The target is a copper ion binding protein from Cytophagales, with the sequence: MIDLKVSDWPGQSDIFQTVEFQTIELPVKGMTCSGCESHVTHAVGELAGVKEVKASYEKGNAIVKYDPDKVEKDKIVEAINKTGYKVVEKPNNQ

The starting design is a helical minibinder of 66 residues: SPSSMTIDELVAKFEADIDKAVRAGNREAIDSVKRAFLFFAKKKPEADAKRGIDRFNDIVDAKMNS

Predicted complex (target, then binder):
């Protein structure tokens, strides 16, 4: 059933053209240089649905903004691991 | 950005990275720098890519044998 209250009118052009992105931080071991950061950012950035990637060898992480309707976290992890660096899965408690 | 660099710029940039990895004795870093270089070099025109890869391999060999 359609409900067209003031907040639901057709023409939510600004809203429905905005993709809902998720942002995750993935701990990554083994990066030691800026070229290594660039490899990660480009390898992950080639995935459809990835909006932005920031990799830091000094912080040991990759921060990835992506569209969860187009790409899953597991694919992002896989793309990083294929570079030769390793994503540290939830270390949690131990 | 490496994707906008010429092959000569890529070789120069990655030479610094490979030198640091070799001096640290970090085998994992050496392998990763080589993979990163190849990833970007293979995006260049074929003749440039071949020239750059040959040059980079020579640089790596020299550093690892010195």
């Amino acid at each position: 059933m359609i409900d067209l209250k003031v907040s639901d009118w057709p023409g939510q052009s600004d809203i429905f053209q905005t993709v809902e992105f998720q942002t995750i931080e993935l701990p990554v071991k083994g990066m030691t240089c800026s070229g290594c950061e660039s490899h990660v950012t480009h390898a992950v950035g080639e995935l459809a649905g990835v909006k932005e990637v920031k990799a830091s060898y000094e912080k040991g992480n990759a921060i990835v903004k992506y569209d969860p309707d187009k790409v899953e976290k597991d694919k992002i992890v896989e793309a990083i691991n294929k570079t030769g660096y390793k994503v540290v899965e939830k270390p949690n408690n131990q | 950005s490496p994707s906008s660099m010429t092959i000569d710029e890529l070789v120069a940039k990655f030479e610094a990275d490979i030198d640091k990895a070799v001096r640290a004795g970090n085998r994992e870093a050496i392998d990763s720098v080589k993979r990163a270089f190849l990833f970007f070099a293979k995006k260049k025109p074929e003749a440039d890519a071949k020239r750059g890869i040959d040059r980079f391999n020579d640089i790596v060999d020299a550093k690892m044998n010195s």

The site on the target combines a loop carrying Thr32 and Cys33, a helix running from Ser34 to Glu46, and a neighbouring patch formed by Thr83, Gly84 and Tyr85. The binder's first helix lies against target residues Cys33 to Gly35, while its second covers His39 and His42 and ends with a salt bridge from binder Lys43 to target Glu46. All structures and outcomes here are computational predictions, untested by experiment. Mutations always refer to the binder, and each mutant is compared with the template, the best design up to that point.

The first mutant, S32P+F39Y, strengthens the modelled interaction. Ser32 rested against target Tyr85, whereas proline packs on target Thr32 and makes a backbone hydrogen bond to Tyr85. At position 39, tyrosine keeps phenylalanine's contacts with the target's His39 and His42, reaches Ala43 and hydrogen bonds to His42. Either mutation could account for the gain, which comes despite binder Arg35 losing a hydrogen bond to the backbone of target Thr83. Both enter the template.

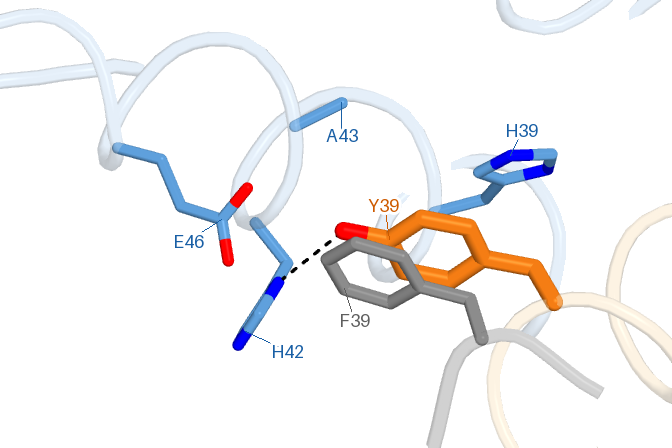
F39Y beside target His39, His42, Ala43 and Glu46, with the old side chain in gray, the new one in orange and the target's residues in blue. Dashes in these pictures mark polar contacts in a single prediction; a bond that most other predictions lack is treated as absent in the text.

With R35Y, the modelled interaction is stronger again. Arginine lay against target His39 and Gly84; tyrosine covers Gly84 and Tyr85. Since glycine has no side chain, it leaves backbone exposed, and a ring plausibly covers this surface better than a flexible, charged chain. Meanwhile, binder Tyr39 switches its hydrogen bond from target His42 to Glu46. The mutation is kept.

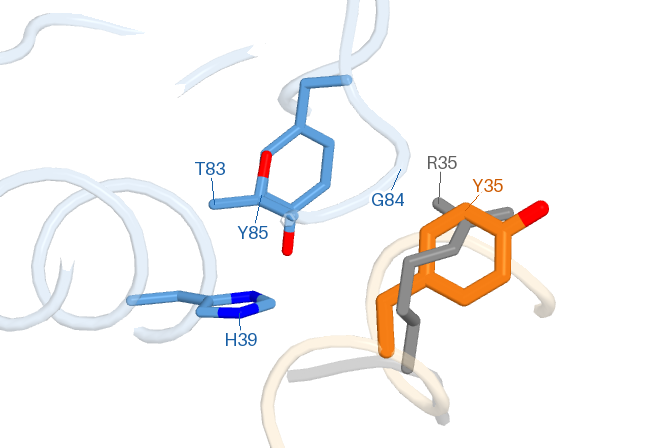
R35Y with target His39, Thr83, Gly84 and Tyr85.

S3P+K13A+Y35L also yields a stronger modelled interaction. Pro3 settles against target His42, which serine only grazed, and Ala13 gives up lysine's marginal contact with target Ser34. Leu35 covers the same Gly84 and Tyr85 as tyrosine, suggesting that this patch can do without an aromatic partner. The contributions cannot be separated, and all three mutations are carried forward.

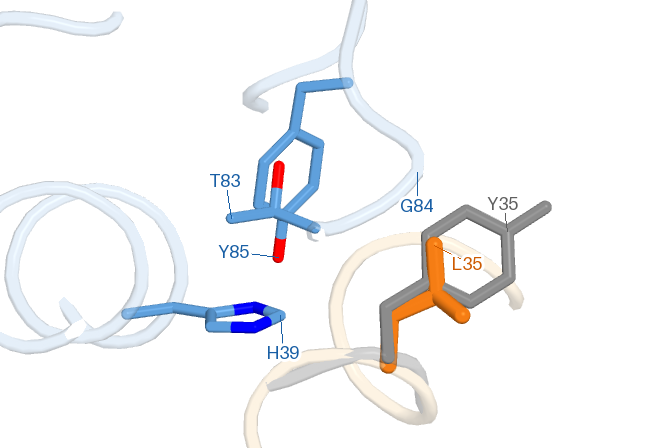
Y35L with target His39, Thr83, Gly84 and Tyr85.

In P3S+D17E+L35R, the modelled interaction becomes much weaker. Ser3 trades packing on target His42 for a hydrogen bond, and Glu17 stays on target Cys33 while bonding to Ser34. Arg35, however, reaches Gly84 without Tyr85, and binder Pro32 loses contact with target Gly30. The new polar contacts apparently do not compensate for the lost packing, and the template stands.

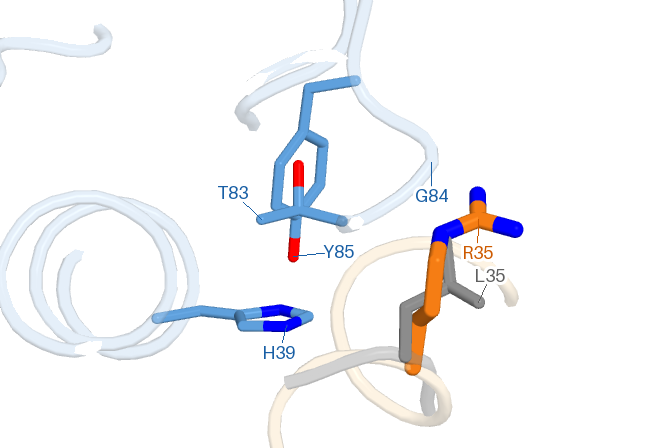
L35R with target His39, Thr83, Gly84 and Tyr85.

The mutant E15D+A29N+E46K makes the modelled interaction stronger. None of the new side chains touches the target steadily, and Asn29 even forfeits alanine's packing and backbone hydrogen bond with target Thr32. Elsewhere, binder Lys20 gains contact with target Tyr57 and binder Ala36 with target Gly35, while Pro2 and Pro32 of the binder each lose a contact. A small shift in seating is possible, but the contacts offer no clear explanation. This mutant becomes the template.

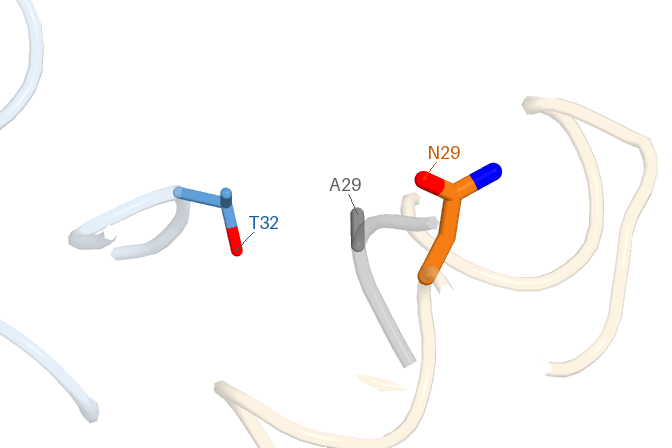
A29N near target Thr32.

F40S weakens the modelled interaction sharply. Phe40 spanned the target's Ser38, His39 and His42, and with serine in its place no reliable complex is predicted. A small polar side chain presumably cannot replace a ring that covers adjacent turns of the target helix. The template keeps Phe40.

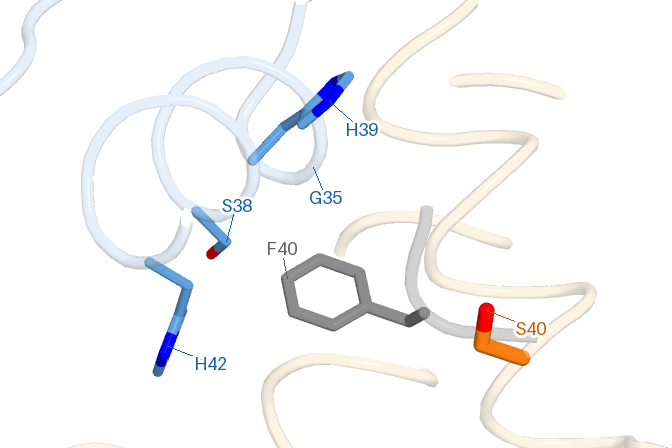
F40S laid onto the template's pose, with target Gly35, Ser38, His39 and His42.

For F14I+D17E+K20R, the modelled interaction is far weaker, and the binder has no well-defined placement. In the template, Phe14 lies on target Gly35, Asp17 packs on Cys33 and bonds to the Gly35 backbone, and Lys20 bonds to the Thr32 backbone while touching Tyr57. Each substitution preserves chemical class but alters shape, so together they may spoil a close fit. None is retained.

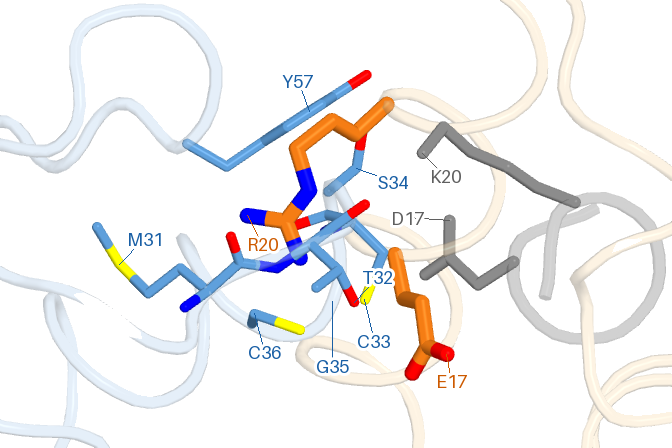
D17E and K20R laid onto the template's pose, with target residues Met31 to Cys36 and Tyr57.

L35I produces a much weaker modelled interaction and is rejected. Isoleucine leaves the target's Gly84 and Tyr85 and only brushes His39 and Thr83, while binder Pro32 and Ala36 lose their packing on target Thr32 and Gly35, respectively. Because leucine and isoleucine are isomers, shape is the likely cause: branching at the beta carbon puts bulk near the helix backbone instead of out toward the target.

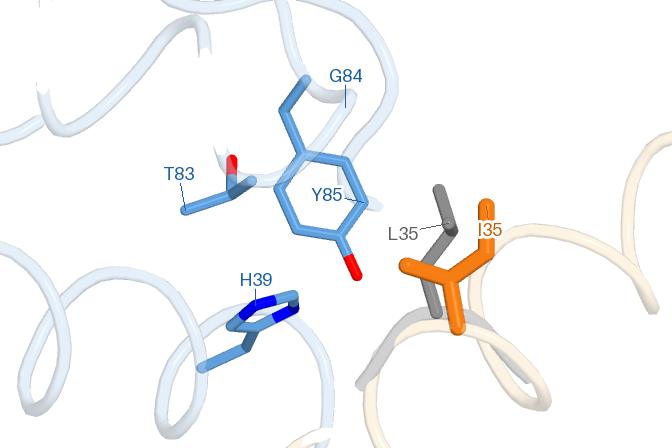
L35I with target His39, Thr83, Gly84 and Tyr85.

Under V33L+L35I+Y39F, the modelled interaction weakens greatly, leaving no dependable pose. The mutant enlarges the valine that sat on target Cys33 and removes the hydroxyl from Tyr39, which in the template bonds to target Glu46 and the backbone of His42 and Ala43. L35I is damaging alone, so the cost of the other two is uncertain. The template is unchanged.

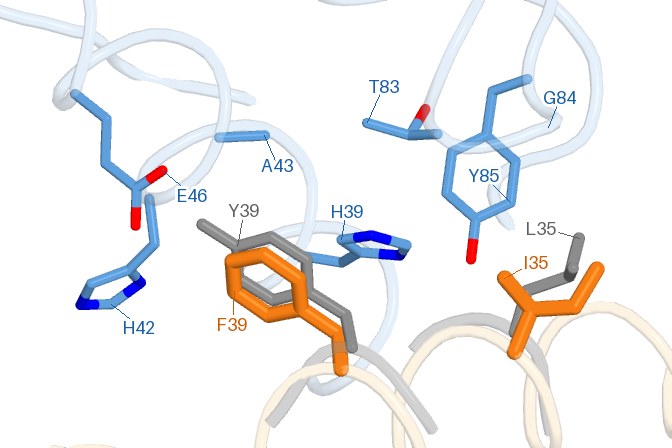
Y39F and L35I with target His39, His42, Ala43, Glu46, Thr83, Gly84 and Tyr85.

On its own, D17E makes the modelled interaction far weaker and is discarded. Aspartate fitted against target Cys33 and bonded to the backbone of Gly35, but glutamate gives no trustworthy complex. Near the start of a helix, free backbone NH groups suit a carboxylate. Since the charge is unchanged, the extra methylene probably carries it past the favorable position.

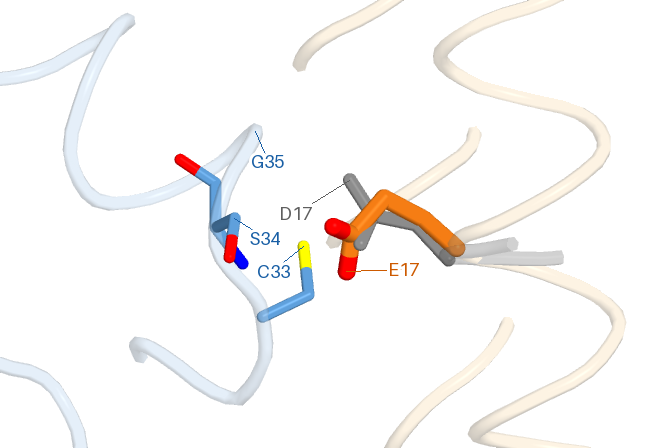
D17E laid onto the template's pose, with target Cys33, Ser34 and Gly35.

P2G+V33A leaves the modelled interaction much weaker. Pro2 had only glancing contacts, and glycine has no steady ones; Ala33 merely skims the target's Thr32, Cys33 and Cys36, where valine packed on Cys33. Binder Asn29 picks up contacts with target Thr32, but binder Pro3 and Lys20 leave target His42 and Tyr57. A looser terminus, an underfilled spot over the cysteine, or both may be responsible. Neither mutation is kept.

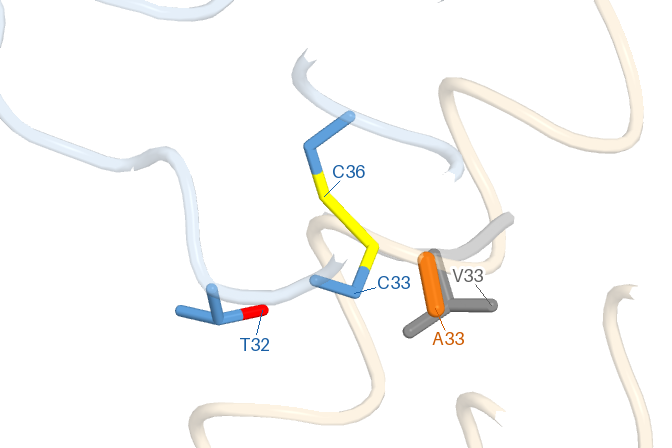
V33A with target Thr32, Cys33 and Cys36.

The pair P3D+Y39W substantially weakens the modelled interaction and is set aside. Aspartate hardly reaches target His42, on which proline packed. Tryptophan still covers the target's His39, His42 and Ala43 and touches Glu46, but makes none of tyrosine's hydrogen bonds. A larger ring seems no substitute for the hydroxyl, although P3D may share the blame.

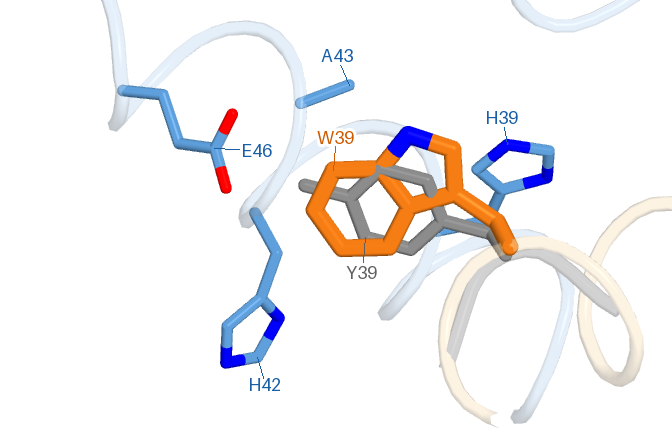
Y39W with target His39, His42, Ala43 and Glu46.

With P3L+D17E, the modelled interaction is far weaker, and the template stays. The mutant replaces the proline on target His42 and the aspartate at target Gly35, and its docking becomes uncertain. D17E does this unaided, so little can be learned about leucine at position 3.

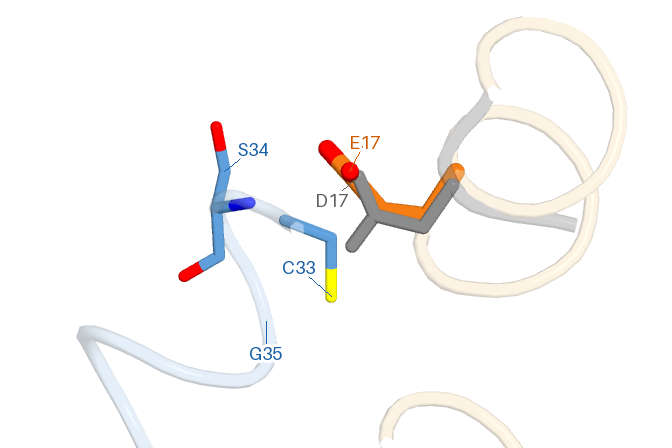
D17E from this pair, laid onto the template's pose, with target Cys33, Ser34 and Gly35.

L35Y+A36M gives a far weaker modelled interaction, without a convincing pose, and is dropped. Tyrosine served well at position 35 in an earlier template, so suspicion falls on methionine. Ala36 sits directly against target Gly35 and His39, where a longer side chain would probably push the helices apart, though this mutation is not tested alone.

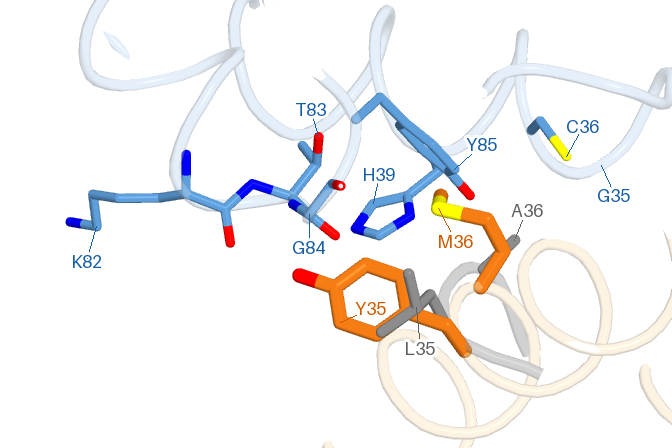
L35Y and A36M laid onto the template's pose, with target Gly35, Cys36, His39 and Lys82 to Tyr85.

For K20R+L35E+F40P, the modelled interaction weakens severely and no stable placement emerges. Arginine replaces the lysine at target Thr32 and Tyr57, glutamate puts a charge where leucine covered Gly84 and Tyr85, and proline removes the ring from Ser38, His39 and His42. Proline may also distort the binder's second helix. The effects cannot be disentangled, and the template holds.

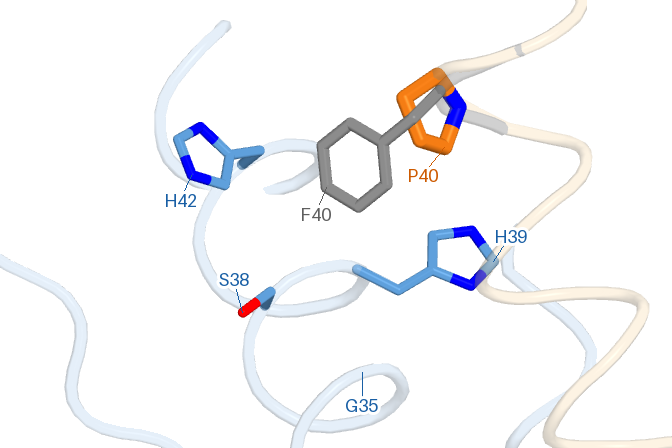
F40P laid onto the template's pose, with target Gly35, Ser38, His39 and His42.

K42S leaves the modelled interaction essentially unchanged. Neither lysine nor serine makes steady contact with the target here, which is consistent with a position facing away from the site. With nothing gained, the template retains lysine.

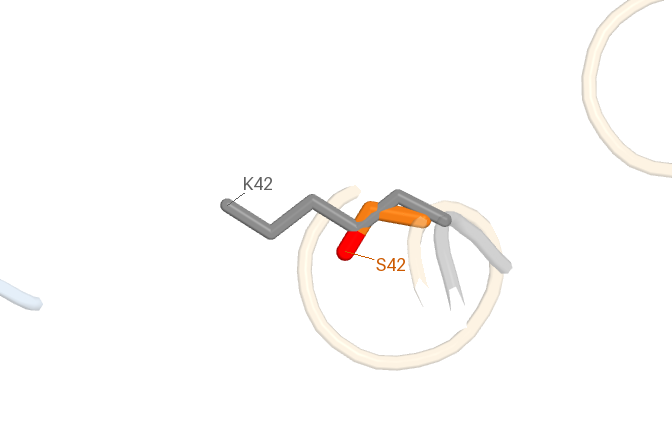
K42S, with no target residue close enough to be drawn.

The modelled interaction of D17E+L35R is much weaker, and the mutant is not adopted. It alters both the aspartate bonded to target Gly35 and the leucine on target Gly84 and Tyr85, and cannot be placed with confidence. D17E would suffice to explain this; arginine at position 35 does not rescue it.

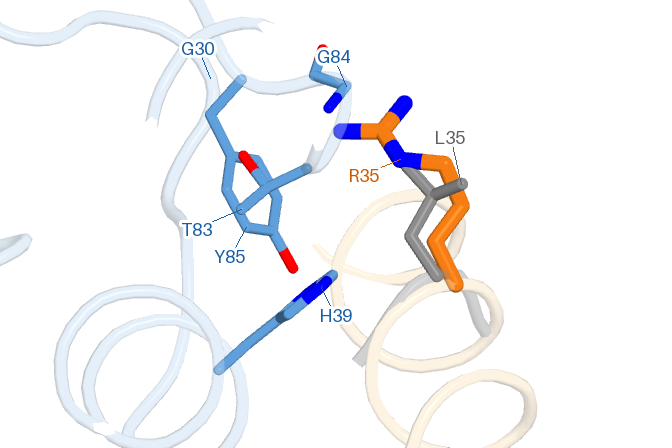
L35R laid onto the template's pose, with target Gly30, His39, Thr83, Gly84 and Tyr85.

P2S+Y39F weakens the modelled interaction. Phenylalanine preserves the packing on target His39, His42 and Ala43 but loses tyrosine's hydrogen bonds. Ser2 has no steady contact, and neighbouring Pro3 slips off target His42. The result is compatible with a useful Tyr39 hydroxyl, although a more mobile terminus could also explain it. The template is retained.

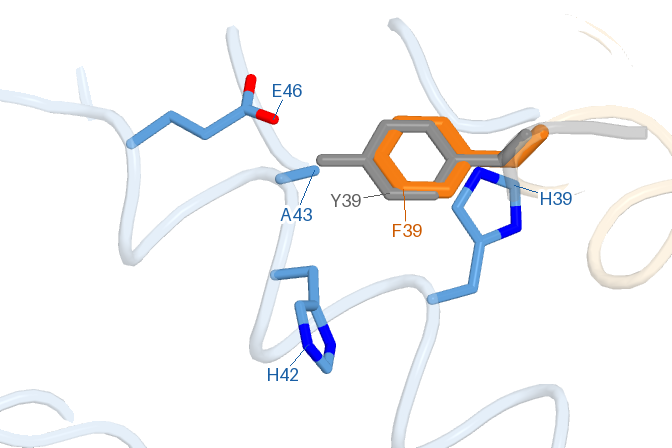
Y39F with target His39, His42, Ala43 and Glu46.

P2L+D17L+L35I makes the modelled interaction far weaker, with no credible pose, and is rejected. Leu2 replaces a proline at the rim of the site, and Leu17 lacks the carboxylate that bonded to target Gly35. L35I is already costly in isolation, so neither of the other mutations can be judged separately.

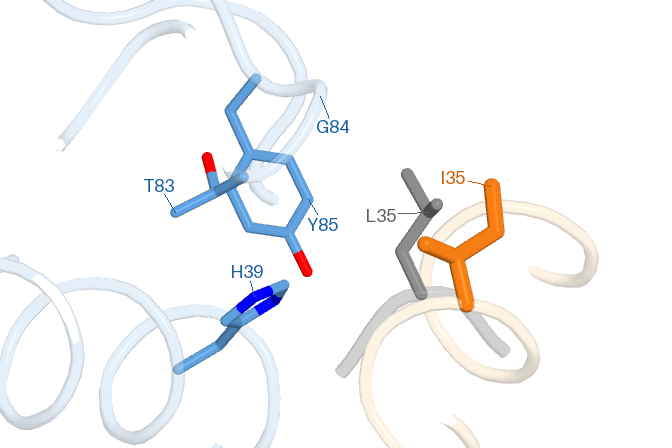
L35I laid onto the template's pose, with target His39, Thr83, Gly84 and Tyr85.

The best design overall carries S3P+K13A+E15D+A29N+S32P+R35L+F39Y+E46K. Its modelled interaction is much stronger than that of the starting design, and its interface is predicted with confidence. Its sequence is: SPPSMTIDELVAAFDADIDKAVRAGNRENIDPVKLAFLYFAKKKPKADAKRGIDRFNDIVDAKMNS

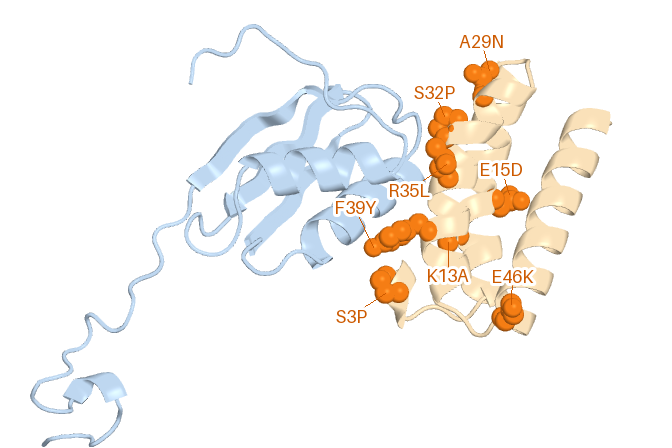
The whole final complex, with the target in pale blue, the binder in pale orange and side chains that differ from the start as orange spheres.

For this target, the predictions favor a binder that closely matches a shallow surface. Single mutations give the firmest evidence: a large ring, Phe40, over the target's Ser38, His39 and His42; a short carboxylate, Asp17, at the backbone of target Gly35; and leucine or tyrosine at position 35, over target Gly84 and Tyr85. Combined mutations suggest that the binder also benefits from the hydroxyl of Tyr39 near target Glu46, a small Ala36 against target Gly35 and His39, Val33 on target Cys33, and prolines at positions 3 and 32. Phe14, Lys20 and the salt bridge from Lys43 complete the binder's side of the modelled interface, though their individual value is untested.

The predictions disfavor lengthening Asp17, shrinking Phe40 to serine and placing beta-branched isoleucine at position 35, and more tentatively, adding bulk at position 36 or charge at position 35. At this site, even a chemically conservative substitution can greatly weaken predicted binding if it changes the reach or shape of a contact residue.